Biochemist: The target is the sporulation protein YabP from Bacillaceae: MKDTLKVEKEIATGTHDIKIKNRKEIEVTGVKEIDSFDQEEFLLQTVMGYVIVRGEKLQLKTLNVQDGLVIIHGKIDDFSYMDDTQPESAKSLFSKLFK

The starting minibinder is: SEEEKREELLEEFKKKRREMIQELFDVINKVEDPEAKAYYMDVFSEFNQDFRAAERMVEEGIEEGEEIFESTLEAAEEFVEIVKEYLQ

Folding the sequences together gives this model.
Amino acid sequence: MKDTLKVEKEIATGTHDIKIKNRKEIEVTGVKEIDSFDQEEFLLQTVMGYVIVRGEKLQLKTLNVQDGLVIIHGKIDDFSYMDDTQPESAKSLFSKLFK
Amino acid sequence: SEEEKREELLEEFKKKRREMIQELFDVINKVEDPEAKAYYMDVFSEFNQDFRAAERMVEEGIEEGEEIFESTLEAAEEFVEIVKEYLQ
């Protein structure tokens, strides 16, 4: 099965996990880019799509760009995937409507 | 081709950004004072946004993107030194 080979490769290069501890820490793996962040919001591009983390007093606790690891500390209010509402896709959809 | 040159430049810029972003985080993470660390992390966030914006300009073929990226990189390098001096 080709699935076995793909699983091994993705685990080595692009596995994406989310771990939330006590609503005060969120660990995100498979991160390709940090698109933007401040103390209330992180927008991350991951191998499985864009992720937004919302909260209060959010701080970047750990960054490893080589391993694609981001750990955020603060009060975690919300976590969601943005497959249908990527920042670019929202602007792009708006552009298409005004043609 | 012009497209191949743009793609090569963009990949070079992405590599430089990732290396600088990692260096910025590593020095700021050594800051023990919470207020200073938060301030430096805010500046780090702005550098990241500026890099990404310049890269989008290069990707879209906007010539000013290259100059903006390079001046952002110079400013980020200076900021690393500022944080290092703070840590002394």

Structural biologist: All structures and binding effects here are model predictions, so experiments might show otherwise.

Biochemist: The first mutant has F25R, M41Y and N48H. Binder F25 lies against target L60 through L63, M41 grazes target F37 and L60, and N48 hydrogen-bonds to the target's I34 backbone. What happens?

Structural biologist: It is predicted to bind far worse, with no reliable pose. Burying arginine against leucines may be costly, but the changes can't be separated.

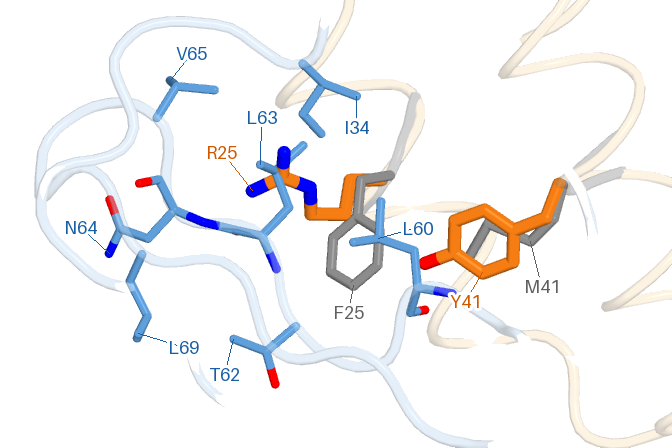
F25R and M41Y overlaid on the parent's pose near target L60, T62 and L63, with old side chains gray, new ones orange and target residues blue. Only one of the repeated predictions is pictured each time, with dashes for its possible hydrogen bonds; the text counts only contacts that most of the models share.

Biochemist: What about I21F, F25L and Q49F? Binder I21 brushes target L63, and Q49 skims target D35 and S36.

Structural biologist: Predicted affinity is lower. F21 rests on target L63, L25 keeps the ring's partners, and F49 has no steady contact. Binder Q22 loses its hydrogen bond to target V65, which may outweigh gains elsewhere.

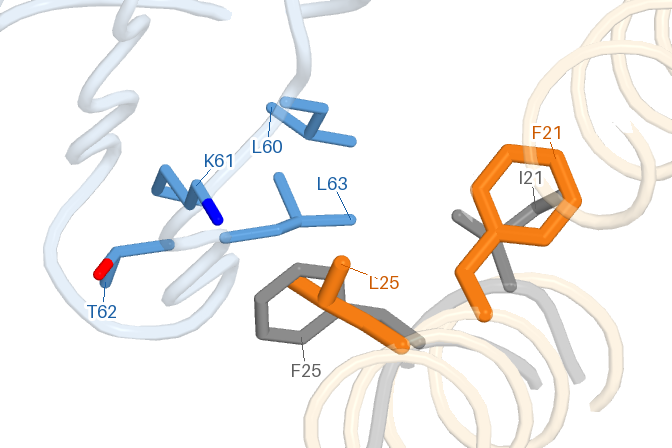
F25L and I21F beside target L60 through L63.

Biochemist: And R17Y, R18Y and N48K? Both arginines form salt bridges with target E33, while N48 bonds to the target backbone.

Structural biologist: This is expected to be a much weaker binder, and its placement is uncertain. Tyrosines cannot complement E33's charge, though N48K may also contribute.

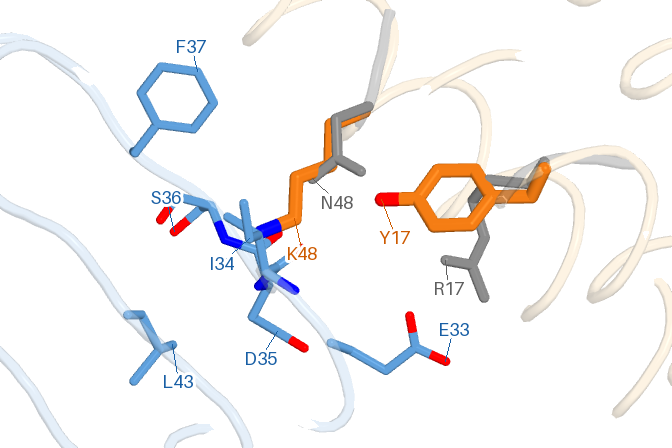
N48K and R17Y overlaid on the parent's pose near target E33 through F37.

Biochemist: Next come I21V, E60A and V80A. Only I21 reaches the target, lightly, at L63.

Structural biologist: Predicted affinity is about the same, so the parent stays. V21 still grazes target L63 and neither alanine makes steady contact, suggesting these trims are peripheral.

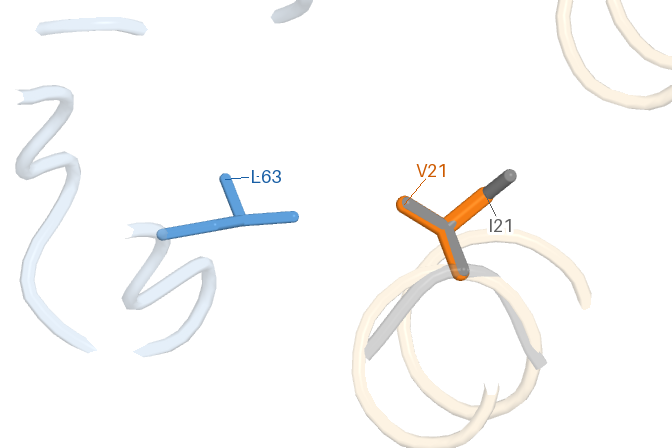
I21V beside target L63.

Biochemist: How does R18V fare alone, replacing an arginine paired with target E33?

Structural biologist: It is predicted to bind worse. Valine leans on target V65, but that apparently cannot repay the lost salt bridge.

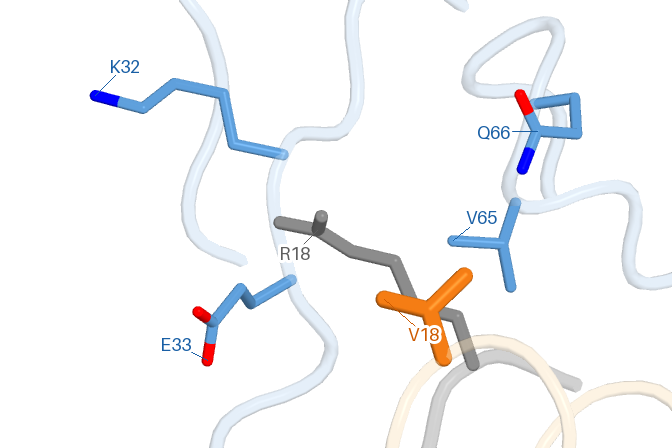
R18V near target E33 and V65.

Biochemist: Take R17K, F25Y and Q49F, at the binder's contacts with E33, the L60 strand and D35.

Structural biologist: We expect a weaker binder. K17 keeps the salt bridge, Y25 adds a hydrogen bond to the target's K61 backbone, and F49 reaches target L93, K96 and L97. However, target E33 trades binder R18 for K14 and has binder E55 nearby, so repulsion may offset the gains.

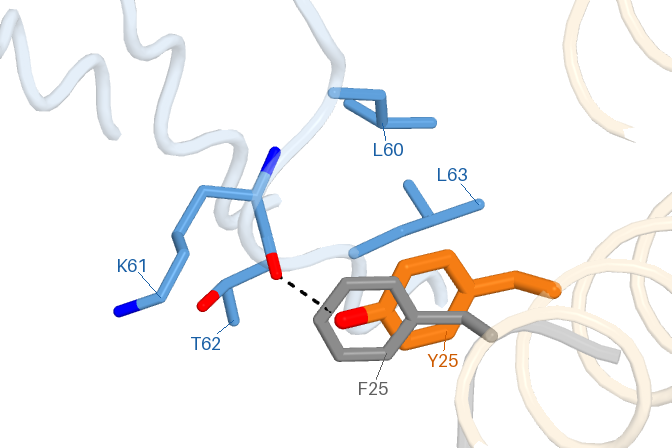
F25Y against target L60 through L63.

Biochemist: What of S45G, Q49L and A53M? Binder S45 touches target F37 and hydrogen-bonds to its backbone, Q49 skims target D35 and S36, and A53 has no steady partner.

Structural biologist: This mutant is predicted to bind better and becomes the parent. G45 only grazes target F37, L49 meets target K96 and L97, and M53 brushes L97. Binder K37 and M41 gain contact with target Q59. The helix may settle more snugly, though no single change can be credited yet.

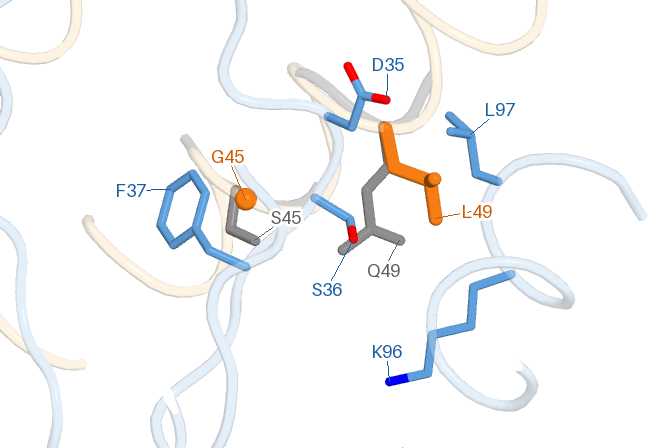
Q49L and S45G near target S36, F37, K96 and L97.

Biochemist: Then L49P, where leucine rests on target K96 and L97?

Structural biologist: Predicted affinity is far lower. Proline scarcely reaches target S36 and L97 and, lacking a backbone NH, probably distorts the binder's second helix.

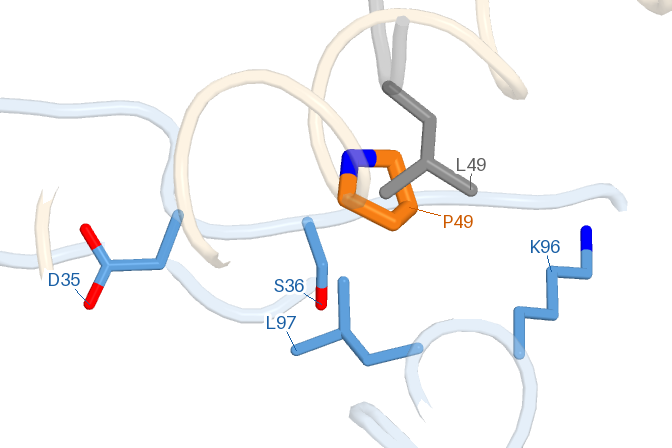
L49P near target S36, K96 and L97.

Biochemist: And N48M? That asparagine now hydrogen-bonds to the backbone of target I34 and D35.

Structural biologist: It is predicted to bind about equally well, and is not kept. Methionine lies against target I34, so nonpolar contact may compensate for the hydrogen bonds.

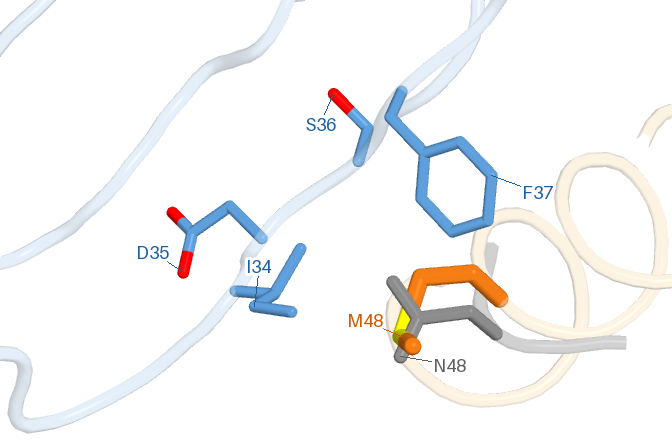
N48M beside target I34 through F37.

Biochemist: What does R18F do? Here the arginine pairs with target E33 and touches target V65.

Structural biologist: The mutant is expected to be a weaker binder. The ring touches E33 without balancing its charge, and binder R52 loses contact with E33. As with valine, the missing charge is the likely cause.

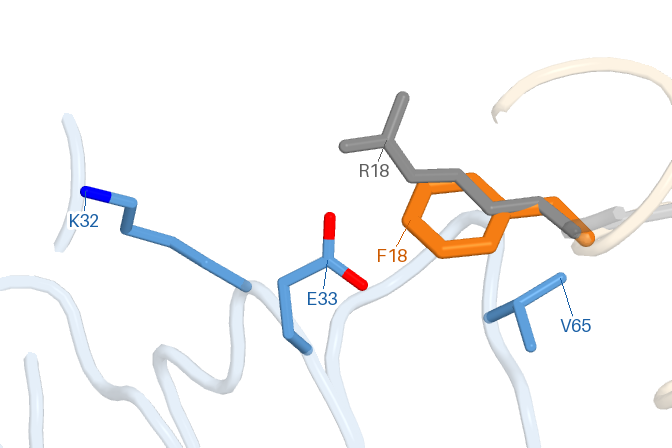
R18F near target E33 and V65.

Biochemist: Suppose we combine R18V, G45A and M53E. Besides R18's salt bridge, these positions lightly touch target F37 and L97.

Structural biologist: Predicted affinity is much lower. V18 keeps only target V65, A45 presses on target F37, and E53 grazes target L97 and F98. Binder R52 pairs with target E33, but the contacts with target Q59 vanish. R18V is unfavorable alone, and the others may compound it.

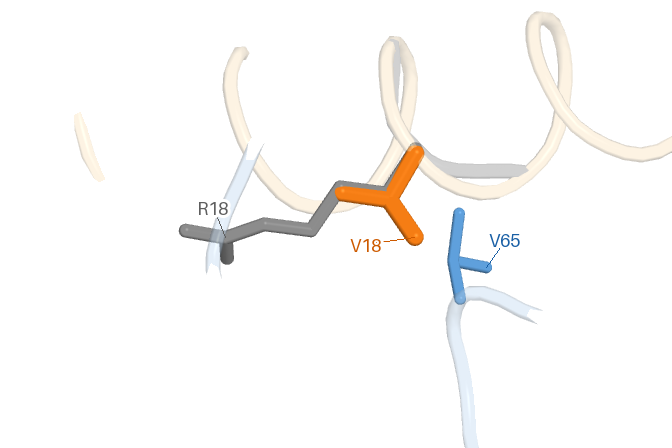
R18V near target V65, with the old binder overlaid on the new pose.

Biochemist: How about Q22N? The glutamine hydrogen-bonds to the backbone of target L63 and V65, and rests against V65.

Structural biologist: That one is predicted to bind far worse. Asparagine hardly reaches either residue. It has the same amide but, one carbon shorter, probably cannot span the gap.

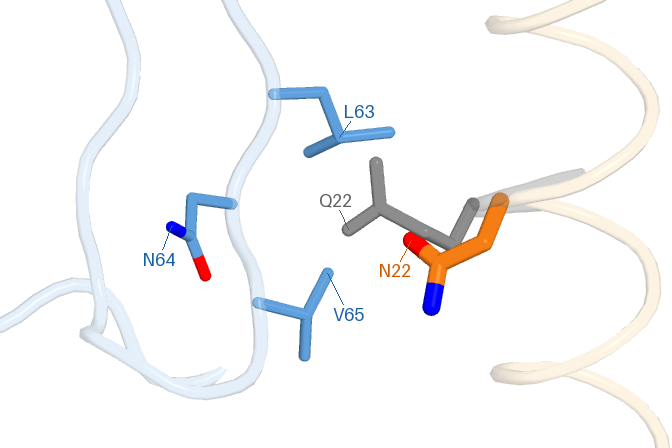
Q22N beside target L63, N64 and V65.

Biochemist: And Q22H, replacing that same hydrogen-bonding glutamine?

Structural biologist: Again, predicted affinity is much lower. Histidine touches target L63 and V65 without the hydrogen bonds. The backbone here seems to need an amide at glutamine's reach.

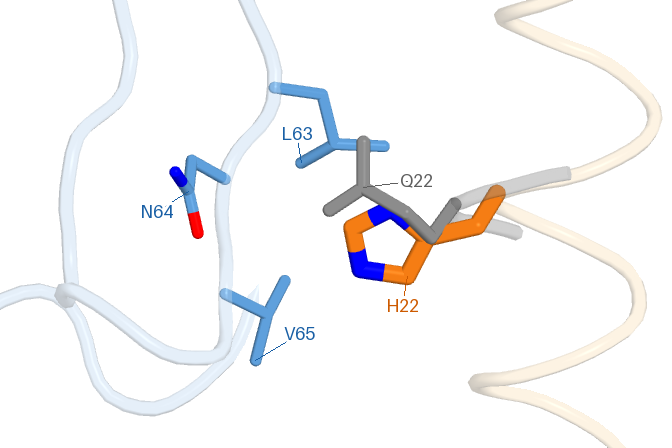
Q22H beside target L63, N64 and V65.

Biochemist: What about L49K, swapping the leucine on target K96 and L97?

Structural biologist: It is expected to be a stronger binder and becomes the parent. Lysine lies along target S36 and forms a salt bridge with target D38, while binder R56 gains one with target D35. Positive charge likely suits this acidic strand.

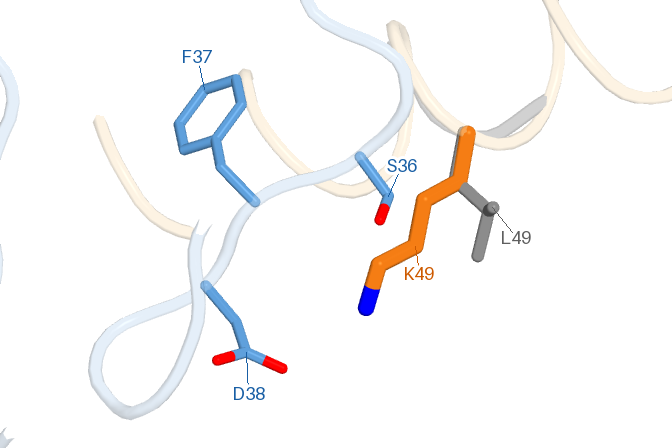
L49K near target S36, F37 and D38, with the old binder overlaid on the new pose.

Biochemist: And G45S, where glycine just brushes target F37?

Structural biologist: The mutant is predicted to bind worse. Serine regains its packing and backbone hydrogen bond with F37, but binder K37 and M41 lose target Q59, and binder D42 loses its hydrogen bond to target Q39. Even a small side chain may prop the helix away, which also fits the alanine mutant.

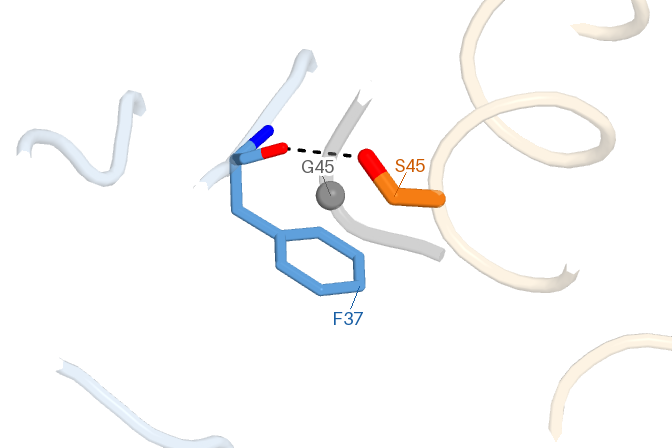
G45S beside target F37.

Biochemist: What happens with F25I, where the ring covers target L60 through L63?

Structural biologist: Predicted affinity is far lower. Isoleucine keeps target L60 and L63 but loses K61 and T62, and binder Q22 stops packing against target V65, although binder N29 gains a hydrogen bond to the K61 backbone. The branched side chain probably fits this stretch less well than a flat ring.

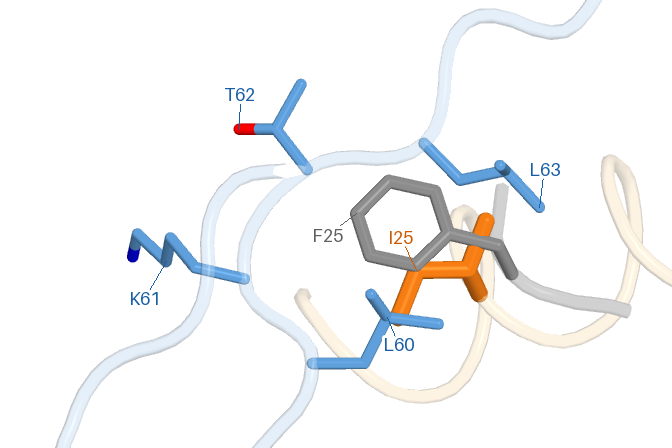
F25I against target L60 through L63.

Biochemist: Which design comes out best?

Structural biologist: The one carrying S45G, Q49K and A53M, which is predicted to bind better than the start, with a confidently modelled interface: SEEEKREELLEEFKKKRREMIQELFDVINKVEDPEAKAYYMDVFGEFNKDFRMAERMVEEGIEEGEEIFESTLEAAEEFVEIVKEYLQ

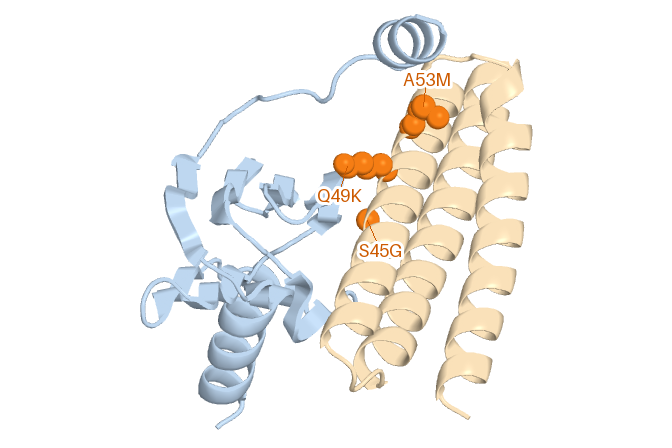
The final complex, with the target pale blue, the binder pale orange and side chains differing from the start as orange spheres.

Biochemist: So what does this target want from a binder?

Structural biologist: On the binder's first helix, the predictions favor phenylalanine at 25 over target L60 through L63, and glutamine at 22 bonding to the target's L63 and V65 backbone.

They also favor positive charge along the target's acidic strand: binder R17 and R18 at E33, R52 and R56 at D35, and K49 at D38. On the second helix, glycine is preferred at 45, apparently letting binder K37, M41 and D42 reach target Q59 and Q39. Binder F44 covers target F37 and L60, and M53 meets target L97, though neither is tested alone. Position 48 accepts asparagine or methionine.

The predictions argue against uncharged residues at 18, asparagine or histidine at 22, isoleucine at 25, added bulk at 45 and proline at 49.